# Fitting an antibody to a rice glutaredoxin

How does an antibody grip a surface where greasy and charged side chains sit side by side? Our site, on the glutaredoxin domain of rice monothiol glutaredoxin-S10, is mostly helical, and it mixes tryptophan, tyrosine and methionine with glutamate, lysines and arginines. Every structure and outcome here is a computed prediction, not a measurement.

The target: EDSVKRTLADNPVVIYSKSWCSYSMEVKALFKRIGVQPHVIELDQLGAQGPQLQKVLERLTGQSTVPNVFIGGKHIGGCTDTVKLHRKGELATMLSELDIDV

The starting antibody Fv: VH: QVQLVQSGAEVKKPGASVKVSCKASGYTFTKFATNWVRQATGQGLEWMGWMFPGSGETGYAQKFQGRVTMTRNTSISTAYMELSSLRSEDTAVYYCARPTSDEEEPSGGYLGVWGQGTTVTVSS VL: QSVLTQPPSVSAAPGQKVTISCSGSSSNDGDFLVYWYQQLPGTAPKLLIYSDDFRPSGIPDRFSGSKSGTSATLGITGLQTGDEADYYCGTLDKTLENGRVFGGGTKLTVL

Modelled complex:
């Protein structure tokens, strides 16, 4: 729980991911397409700590799945949630509030 | 060049098994899930499952649970799909495919690289 | 398993415009990403449109995608005889971890 809070405090865009997950790949590609480099944590590459961290994320957010996306420490949701915000222009607004131009 | 090359055509009798190979080149094989999709003659595409070569982890479509096994040999960058208890309805072209990488396009959710297909014919 | 419905065939003359629809449902109130594939006779499918309306490099801008609610549309303008092919929509299936679903396909005839 403390490591999640630290990661979110240190990084304006955070994606908890699994390297084989196509939804996670889509979200990473979305941020790359708009010129933003997210901080990505691949849960499947963390050994036993991966499932433990995923349980912590579920407890904090209610979301048990990847991708699990945070902007400015705020829980955005998964791939569909992120794409919806992008289409509405709201993703750009949130990033601009963090001084990230898109 | 990024490439998926599949094994040759197979003719099988009902009740037999078939194992199709898919050799990857031009990319880091362990970094992308390999997907298998089949297409019966004159029919649409049917997704069968994925296999991640980095871990060997798999996910199979419900229709194929219990009959399909997807494996790999990372030392030769080759994925395999084995379908057992074959029936005439399994006659199809079988494709391997993987998602497009960020180096190719800035997207990863779709199947951008396909093998040439392997025809499997099941006849009595 | 999710179902994506496409018309079985469409046709138009060279130089004209055609649209191909793709309708479906998902457990997320119809919010899903749609991918379009072209399959020329005797070949493997080729990606035309990803994430509803984005075009990969090398795909002409006469191919376009759009989506409204649970319905997606592939548009092809300036039809050429070489566009005669089967067209499939596809999506990521949320009911299966990392799963995929394809539509039944649409045969485009250029007359």
């Amino acid at each position: 729980e403390d490591s999640v809070k630290r990661t979110l405090a240190d990084n304006p865009v955070v994606i908890y991911s699994k390297s084989w997950c196509s939804y996670s790949m889509e979200v990473k590609a979305l941020f790359k397409r708009i010129g933003v480099q997210p901080h990505v944590i691949e849960l499947d590459q963390l050994g036993a700590q991966g499932p433990q961290l995923q349980k912590v994320l579920e407890r904090l957010t209610g979301q048990s799945t990847v991708p699990n996306v945070f902007i400015g420490g705020k829980h955005i949701g998964g791939c569909t949630d992120t794409v919806k915000l992008h289409r509405k222009g709201e993703l750009a607004t949130m990033l601009s509030e963090l001084d990230i131009d898109v | 060049q990024v490439q998926l090359v599949q094994s040759g055509a197979e003719v099988k009798k009902p009740g037999a098994s078939v194992k199709v190979s898919c050799k990857a080149s031009g990319y880091t094989f362990t970094k992308f899930a390999t997907n298998w999709v089949r297409q019966a003659t004159g029919q649409g595409l049917e997704w069968m499952g994925w296999m991640f070569p980095g871990s060997g982890e798999t996910g199979y479509a419900q229709k194929f649970q219990g009959r399909v096994t997807m494996t790999r040999n990372t030392s030769i960058s080759t994925a395999y799909m084995e379908l057992s208890s074959l029936r005439s309805e399994d006659t199809a072209v079988y494709y391997c495919a993987r998602p497009t990488s960020d180096e190719e396009e800035p997207s990863g959710g779709y199947l951008g690289v396909w093998g040439q297909g392997t025809t499997v014919t099941v006849s009595s | 398993q999710s179902v994506l419905t496409q018309p079985p065939s469409v046709s138009a003359a060279p130089g004209q415009k055609v649209t191909i629809s793709c309708s479906g449902s998902s457990s997320n109130d119809g919010d899903f990403l749609v991918y379009w594939y072209q399959q020329l006779p005797g070949t493997a499918p080729k990606l035309l449109i990803y994430s509803d309306d984005f075009r990969p490099s090398g795909i002409p801008d006469r191919f376009s995608g759009s989506k409204s609610g649970t319905s997606a549309t592939l548009g092809i303008t300036g039809l050429q005889t070489g566009d005669e092919a089967d067209y499939y929509c596809g999506t990521l299936d949320k009911t299966l971890e990392n799963g995929r679903v394809f539509g039944g396909g649409t045969k485009l005839t250029v007359l």

Numbering runs sequentially along each chain. Antibody residues are marked heavy or light, and unmarked residues belong to the target. Each design is built on, and compared with, the best so far, our working design.

## Heavy A33->N + F52->Y + S107->V + G109->P

Heavy A33 in CDR-H1 grazes W20, and heavy F52 in CDR-H2 rests against it. In CDR-H3, heavy S107 brushes E26 and A29, while heavy G109 makes a backbone hydrogen bond to E26.

This comes out ahead in the prediction and becomes the working design. Heavy N33 hydrogen-bonds to the W20 backbone, heavy Y52 stays against W20, heavy V107 meets M25 and K28, and heavy P109 covers S22, M25 and E26. Light F32 also settles against Y23, E26 and C79. Added nonpolar contact may help, but we cannot credit any single swap.

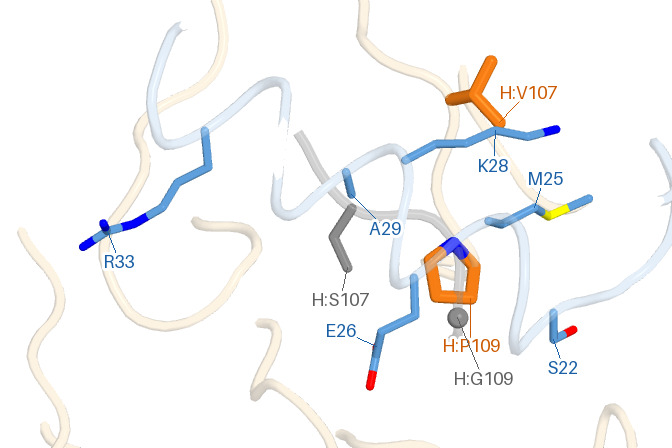
Heavy G109->P + S107->V are shown with S22, M25, E26, K28, A29 and R33, old side chains gray, new ones orange and target residues blue. Each close-up shows one of several predicted models, with close polar atoms joined by dashes; the text follows the consensus of the predictions, so the two can differ.

## Heavy K31->T + light F32->K

Heavy K31 skims S19. Light F32, in CDR-L1, lies against Y23, E26, C79 and T80.

The modelled interaction gets weaker. Heavy T31 has no stable contact, and light K32 retains only a backbone hydrogen bond to R87. The missing ring is the likelier cause.

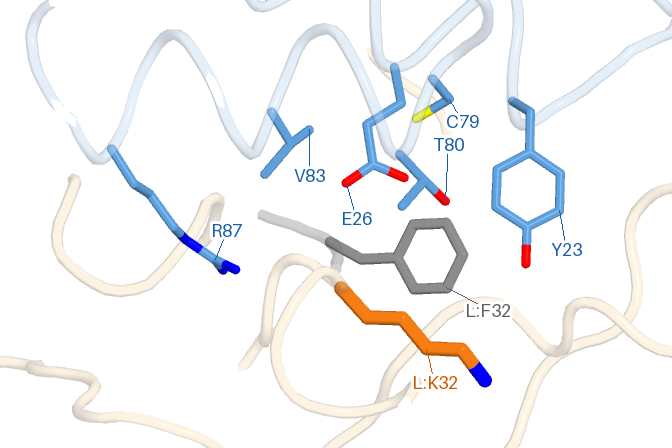
Light F32->K appears with Y23, E26, C79, T80, V83 and R87.

## Heavy N33->A + Y52->F + S101->Y + P109->G

Heavy N33 and heavy Y52 hold W20, heavy P109 covers S22, M25 and E26, and heavy S101 has no lasting partner.

The calculation disfavors this set, and the pose shifts. Heavy F52 keeps W20, heavy A33 and heavy Y101 engage nothing, and heavy G109 offers just a backbone bond to E26. Several losses may contribute.

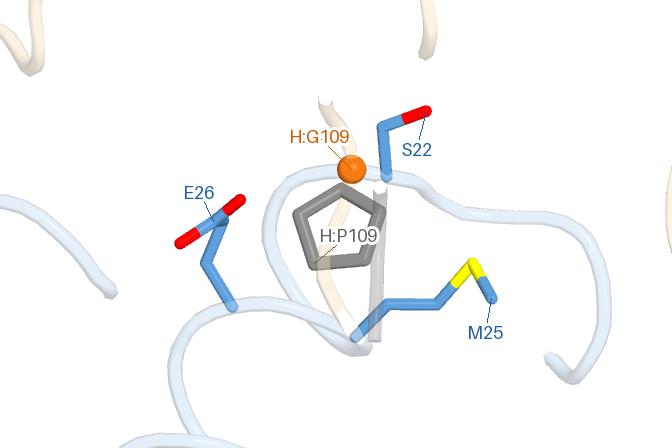
Heavy P109->G is drawn with S22, M25 and E26.

## Heavy F32->Y + P109->G + light F54->Q + R100->H

Besides the proline, we change heavy F32, which touches nothing consistently, light F54, which leans on R33, and light R100, which hydrogen-bonds to S22.

The design is inferior by the score. Heavy Y32 stays unengaged and light Q54 still meets R33. The proline's packing disappears and light H100 only grazes S22, either of which could matter.

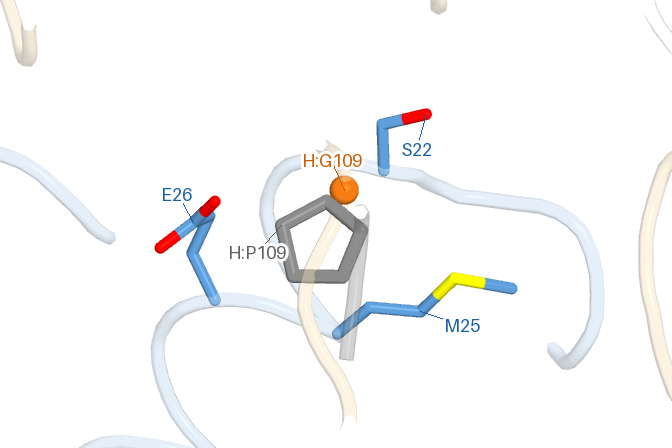
S22, M25 and E26 accompany heavy P109->G.

## Heavy P99->T + P109->L

Both CDR-H3 prolines touch M25.

This pair falls far behind in the prediction. The pose moves, heavy T99 disengages, and heavy L109 contacts S22, Y23 and E26. Neither now covers M25, a plausible reason.

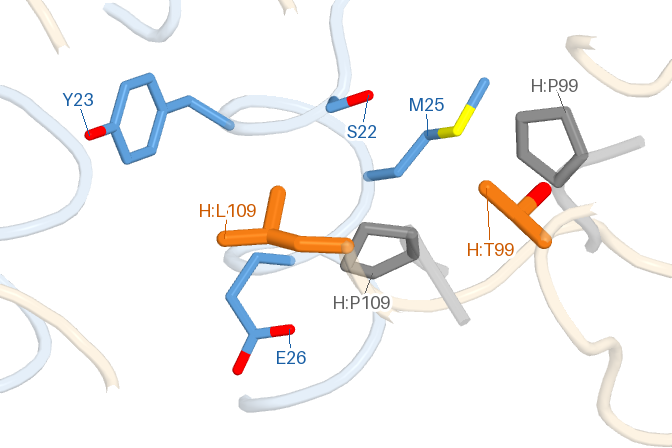
Heavy P99->T + P109->L appear with S22, Y23, M25 and E26.

## Light F32->W

Light F32 spans Y23, E26, C79 and T80.

Enlarging it is predicted to impair binding. Light W32 keeps only the backbone bond to R87. Lysine lost the same packing, so this spot seems to suit phenylalanine's size and shape.

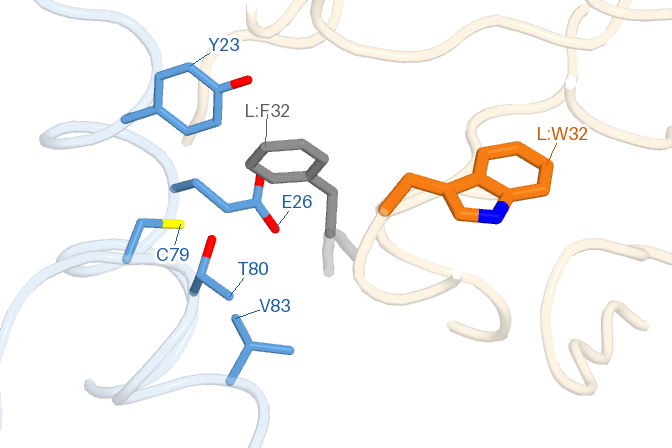
Light F32->W is shown with Y23, E26, C79, T80 and V83.

## Heavy Y52->M + light D53->Q

Heavy Y52 sits against W20, and light D53, in CDR-L2, forms a salt bridge with R33.

The modelled interaction gets much weaker. Heavy M52 still reaches W20, but neutral light Q53 lets go of R33. The cost could lie in the lost charge pair, the lost ring or both.

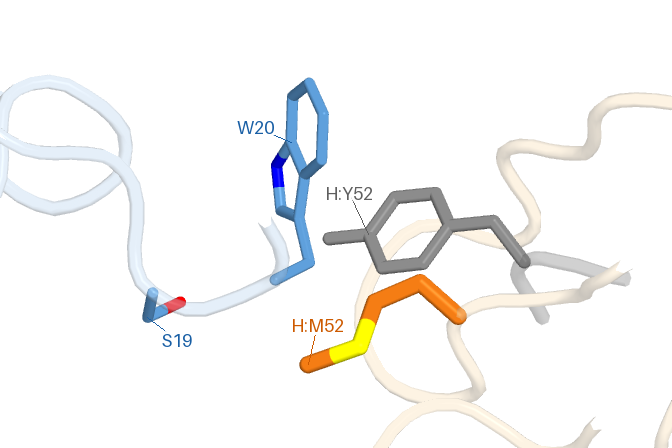
Heavy Y52->M is drawn with S19 and W20.

## Light G30->D

Light G30, in CDR-L1, hydrogen-bonds to R87 through its backbone.

Aspartate comes out behind in the prediction. It keeps that bond without adding a salt bridge, while light F32 slips off E26 and T80. Perhaps the loop needs glycine's flexibility.

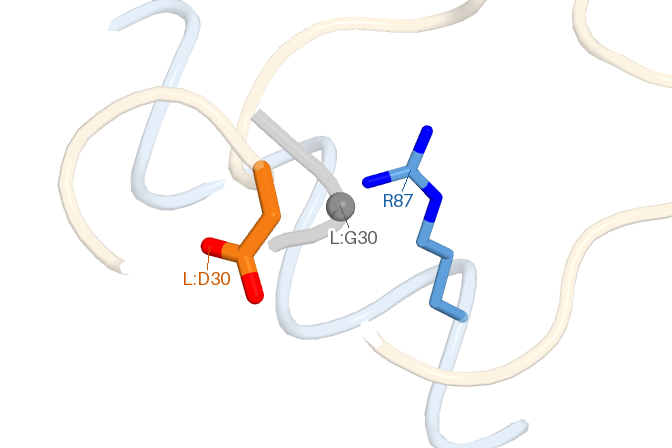
Light G30->D appears beside R87.

## Heavy P99->T + P109->I + light D29->I + F54->Q

The prolines share M25, light F54 meets R33, and light D29 has no regular partner.

The calculation strongly disfavors this combination. Heavy I109 keeps S22 and M25 but not E26, heavy T99 disengages, and light Q54 only skims R33. Those losses may outweigh a new backbone bond from light I29 to R87.

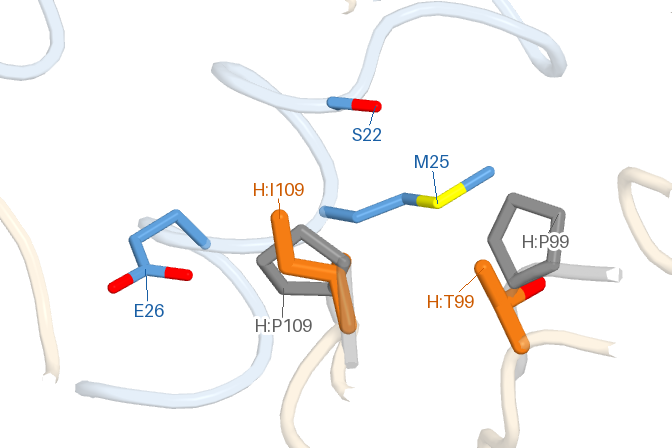
Heavy P99->T + P109->I are shown with S22, M25 and E26.

## Heavy P109->G + light L96->I

Heavy P109 covers S22, M25 and E26, while light L96, in CDR-L3, brushes Y23.

The prediction is essentially unchanged, and the working design stays. Heavy G109 bonds to E26 through its backbone, and light I96 leaves Y23. A new salt bridge from heavy E103 to target K32 may offset the lost packing.

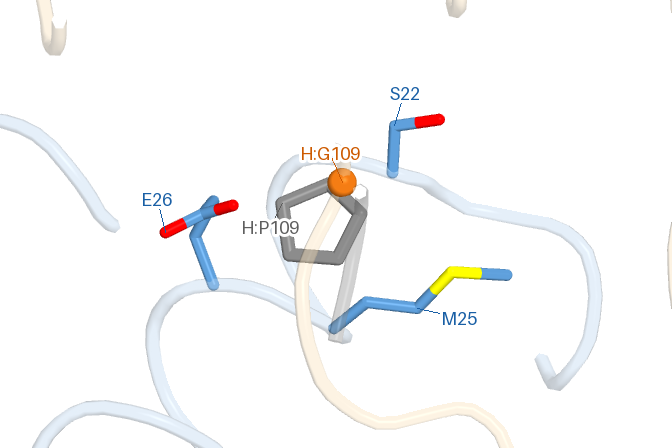
Heavy P109->G appears with S22, M25 and E26.

## Heavy V107->A + P109->G + light G30->D + E97->D

Heavy V107 lies on M25 and K28, near the proline's patch. Light G30 bonds to R87, and light E97 contacts Y23.

By the score, this is inferior. Heavy G109 and light D30 make backbone bonds to E26 and R87 respectively, but heavy A107 and light D97 scarcely reach the target. Shorter side chains probably leave it less covered.

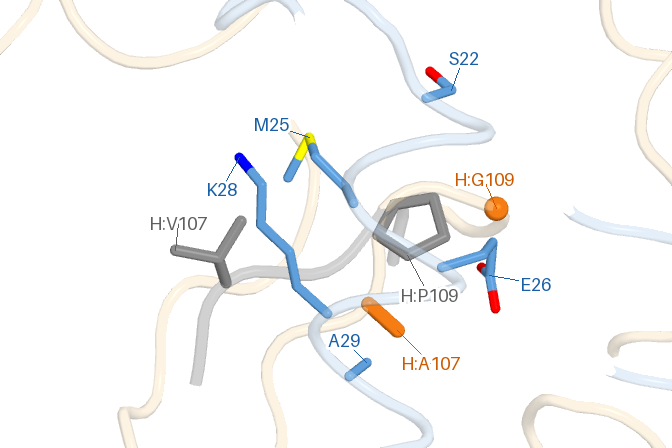
Heavy V107->A + P109->G are drawn with S22, M25, E26, K28 and A29.

## Heavy N33->A + Y52->F

Heavy N33 bonds to the backbone of W20, and heavy Y52 rests on that residue.

These swaps are predicted to impair binding. Heavy F52 keeps its contact, but heavy A33 only grazes W20, and the pose shifts. The asparagine may be an anchor, though it is not changed alone.

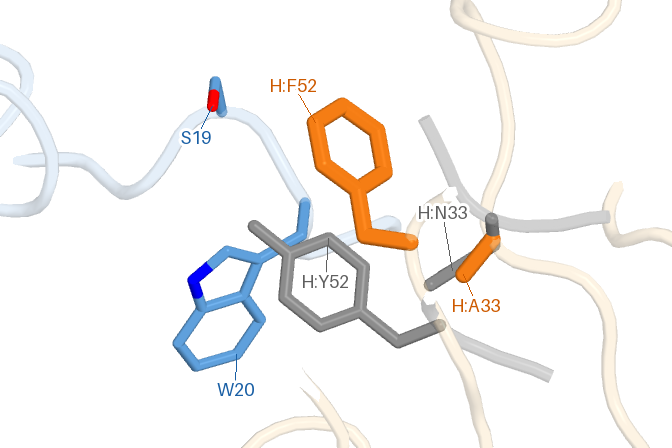
Heavy N33->A + Y52->F appear with S19 and W20.

## Light D29->I

Light D29, in CDR-L1, makes no persistent target contact.

The calculation favors isoleucine, and we carry it forward. Light I29 gains a backbone hydrogen bond to R87. Because the side chain does not make that bond, it probably acts by repositioning the loop, a benefit other swaps may have masked earlier.

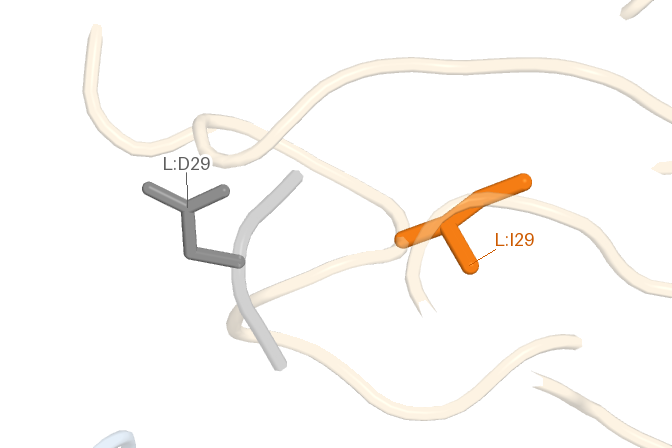
Light D29->I is shown with the old binder laid onto the new pose and no target residue near enough to draw.

## Heavy P109->G

Heavy P109 still lies across S22, M25 and E26.

With glycine, the modelled interaction weakens. Heavy G109 merely skims those residues. This lone swap suggests that proline's packing or rigidity helps, although the earlier tie shows that context matters.

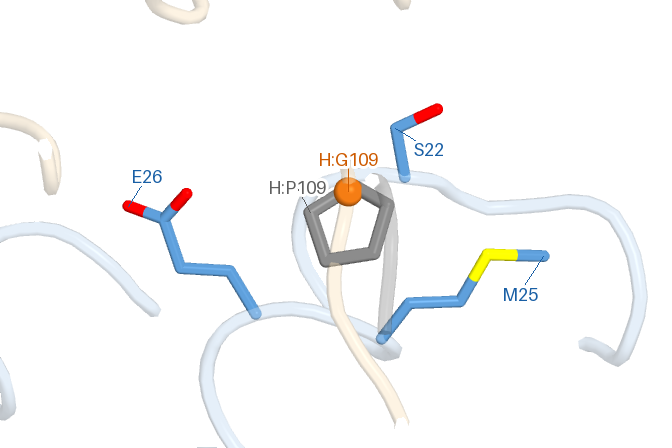
Heavy P109->G is shown beside S22, M25 and E26.

## Light L33->E

Light L33, in CDR-L1, touches E26 and V83, with a backbone bond to E26.

The design comes out behind in the prediction. Light E33 gains a salt bridge to R33, but loses V83 and puts negative charge beside E26. Repulsion and lost packing likely outweigh the gain.

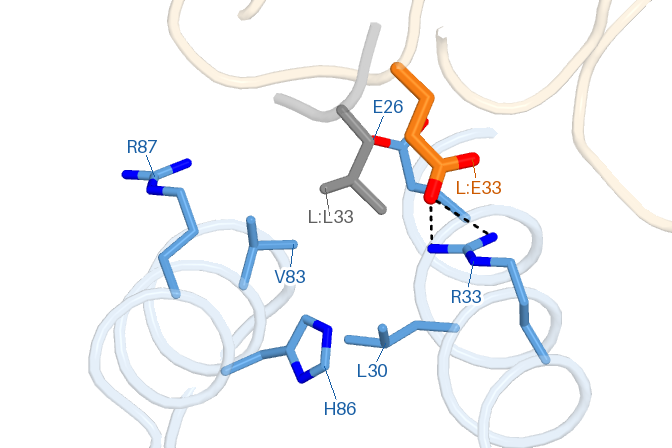
Light L33->E appears with E26, L30, R33, V83, H86 and R87.

## Heavy Y52->F + V107->F

In the current working design, heavy Y52 contacts S19 and W20, and heavy V107 shares a backbone-to-backbone hydrogen bond with A29.

This pair is superior by the score, and we keep both. Heavy F52 holds W20, while heavy F107 spreads over M25, K28 and A29. A broad ring plausibly suits that patch, including the lysine's hydrocarbon stem, but the swaps are not separated.

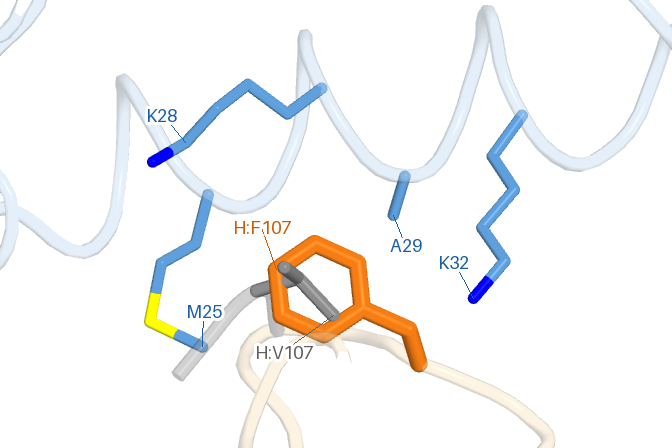
Heavy V107->F is drawn with M25, K28, A29 and K32, the old binder laid onto the new pose.

## Light K94->E

Light K94, in CDR-L3, only brushes Y23.

Reversing its charge is predicted to impair binding severely. Light E94 just grazes Y23 and T80, so local contacts do not explain the drop. Elsewhere, hydrogen bonds from light I29 to R87 and light Y35 to E26 disappear.

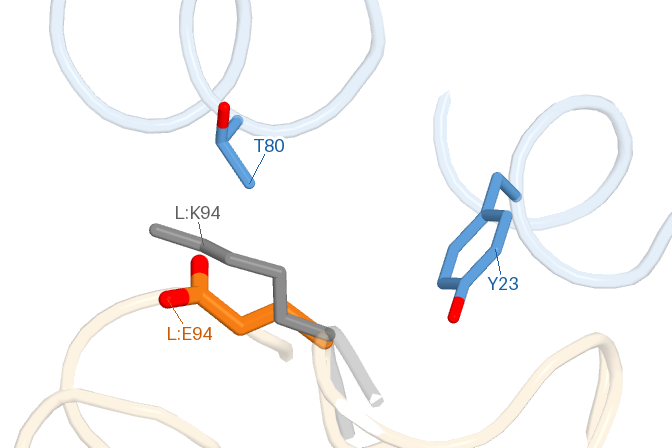
Light K94->E appears with Y23 and T80.

## Heavy G108->K + light L96->Y

Heavy G108 lightly touches M25 and A29, and light L96 skims Y23.

The result is far inferior by the score. Heavy K108 adds no contact, light Y96 makes a backbone bond to Y23, and heavy P109 loses S22. Replacing glycine may strain CDR-H3, but the cause is uncertain.

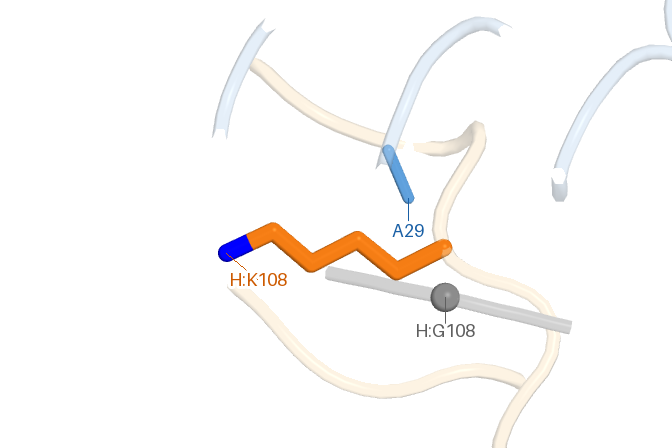
Heavy G108->K is shown beside A29.

## Heavy A33->N + S107->F + G109->P + light D29->I

These net swaps give the best design overall, far ahead of the start in the prediction and with a confidently modelled interface.

Its sequence: VH: QVQLVQSGAEVKKPGASVKVSCKASGYTFTKFNTNWVRQATGQGLEWMGWMFPGSGETGYAQKFQGRVTMTRNTSISTAYMELSSLRSEDTAVYYCARPTSDEEEPFGPYLGVWGQGTTVTVSS VL: QSVLTQPPSVSAAPGQKVTISCSGSSSNIGDFLVYWYQQLPGTAPKLLIYSDDFRPSGIPDRFSGSKSGTSATLGITGLQTGDEADYYCGTLDKTLENGRVFGGGTKLTVL

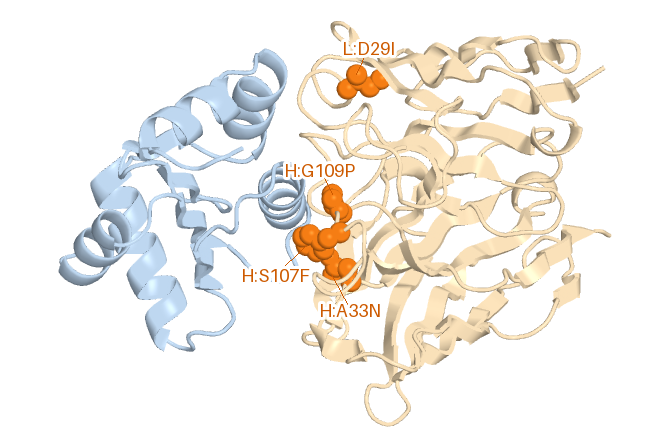
The whole complex shows the target in pale blue, the binder in pale orange and side chains that differ from the start as orange spheres.

So what does this target want? The predictions favor nonpolar rings around M25, with prolines at heavy 99 and 109 and phenylalanine at heavy 107. At W20, they favor a hydrogen-bonding asparagine at heavy 33 and an aromatic ring at heavy 52. Except for heavy 109, these preferences rest on combined swaps.

On the light chain, they favor phenylalanine at 32 against Y23, E26, C79 and T80, leucine at 33 against V83, and isoleucine at 29 with glycine at 30, whose backbones meet R87.

They disfavor acidic swaps at light 30, 33 and 94, tryptophan at light 32, and designs that strip cover from M25. A new salt bridge or hydrogen bond is no guarantee of a better prediction, so judge each swap by what the whole interface keeps.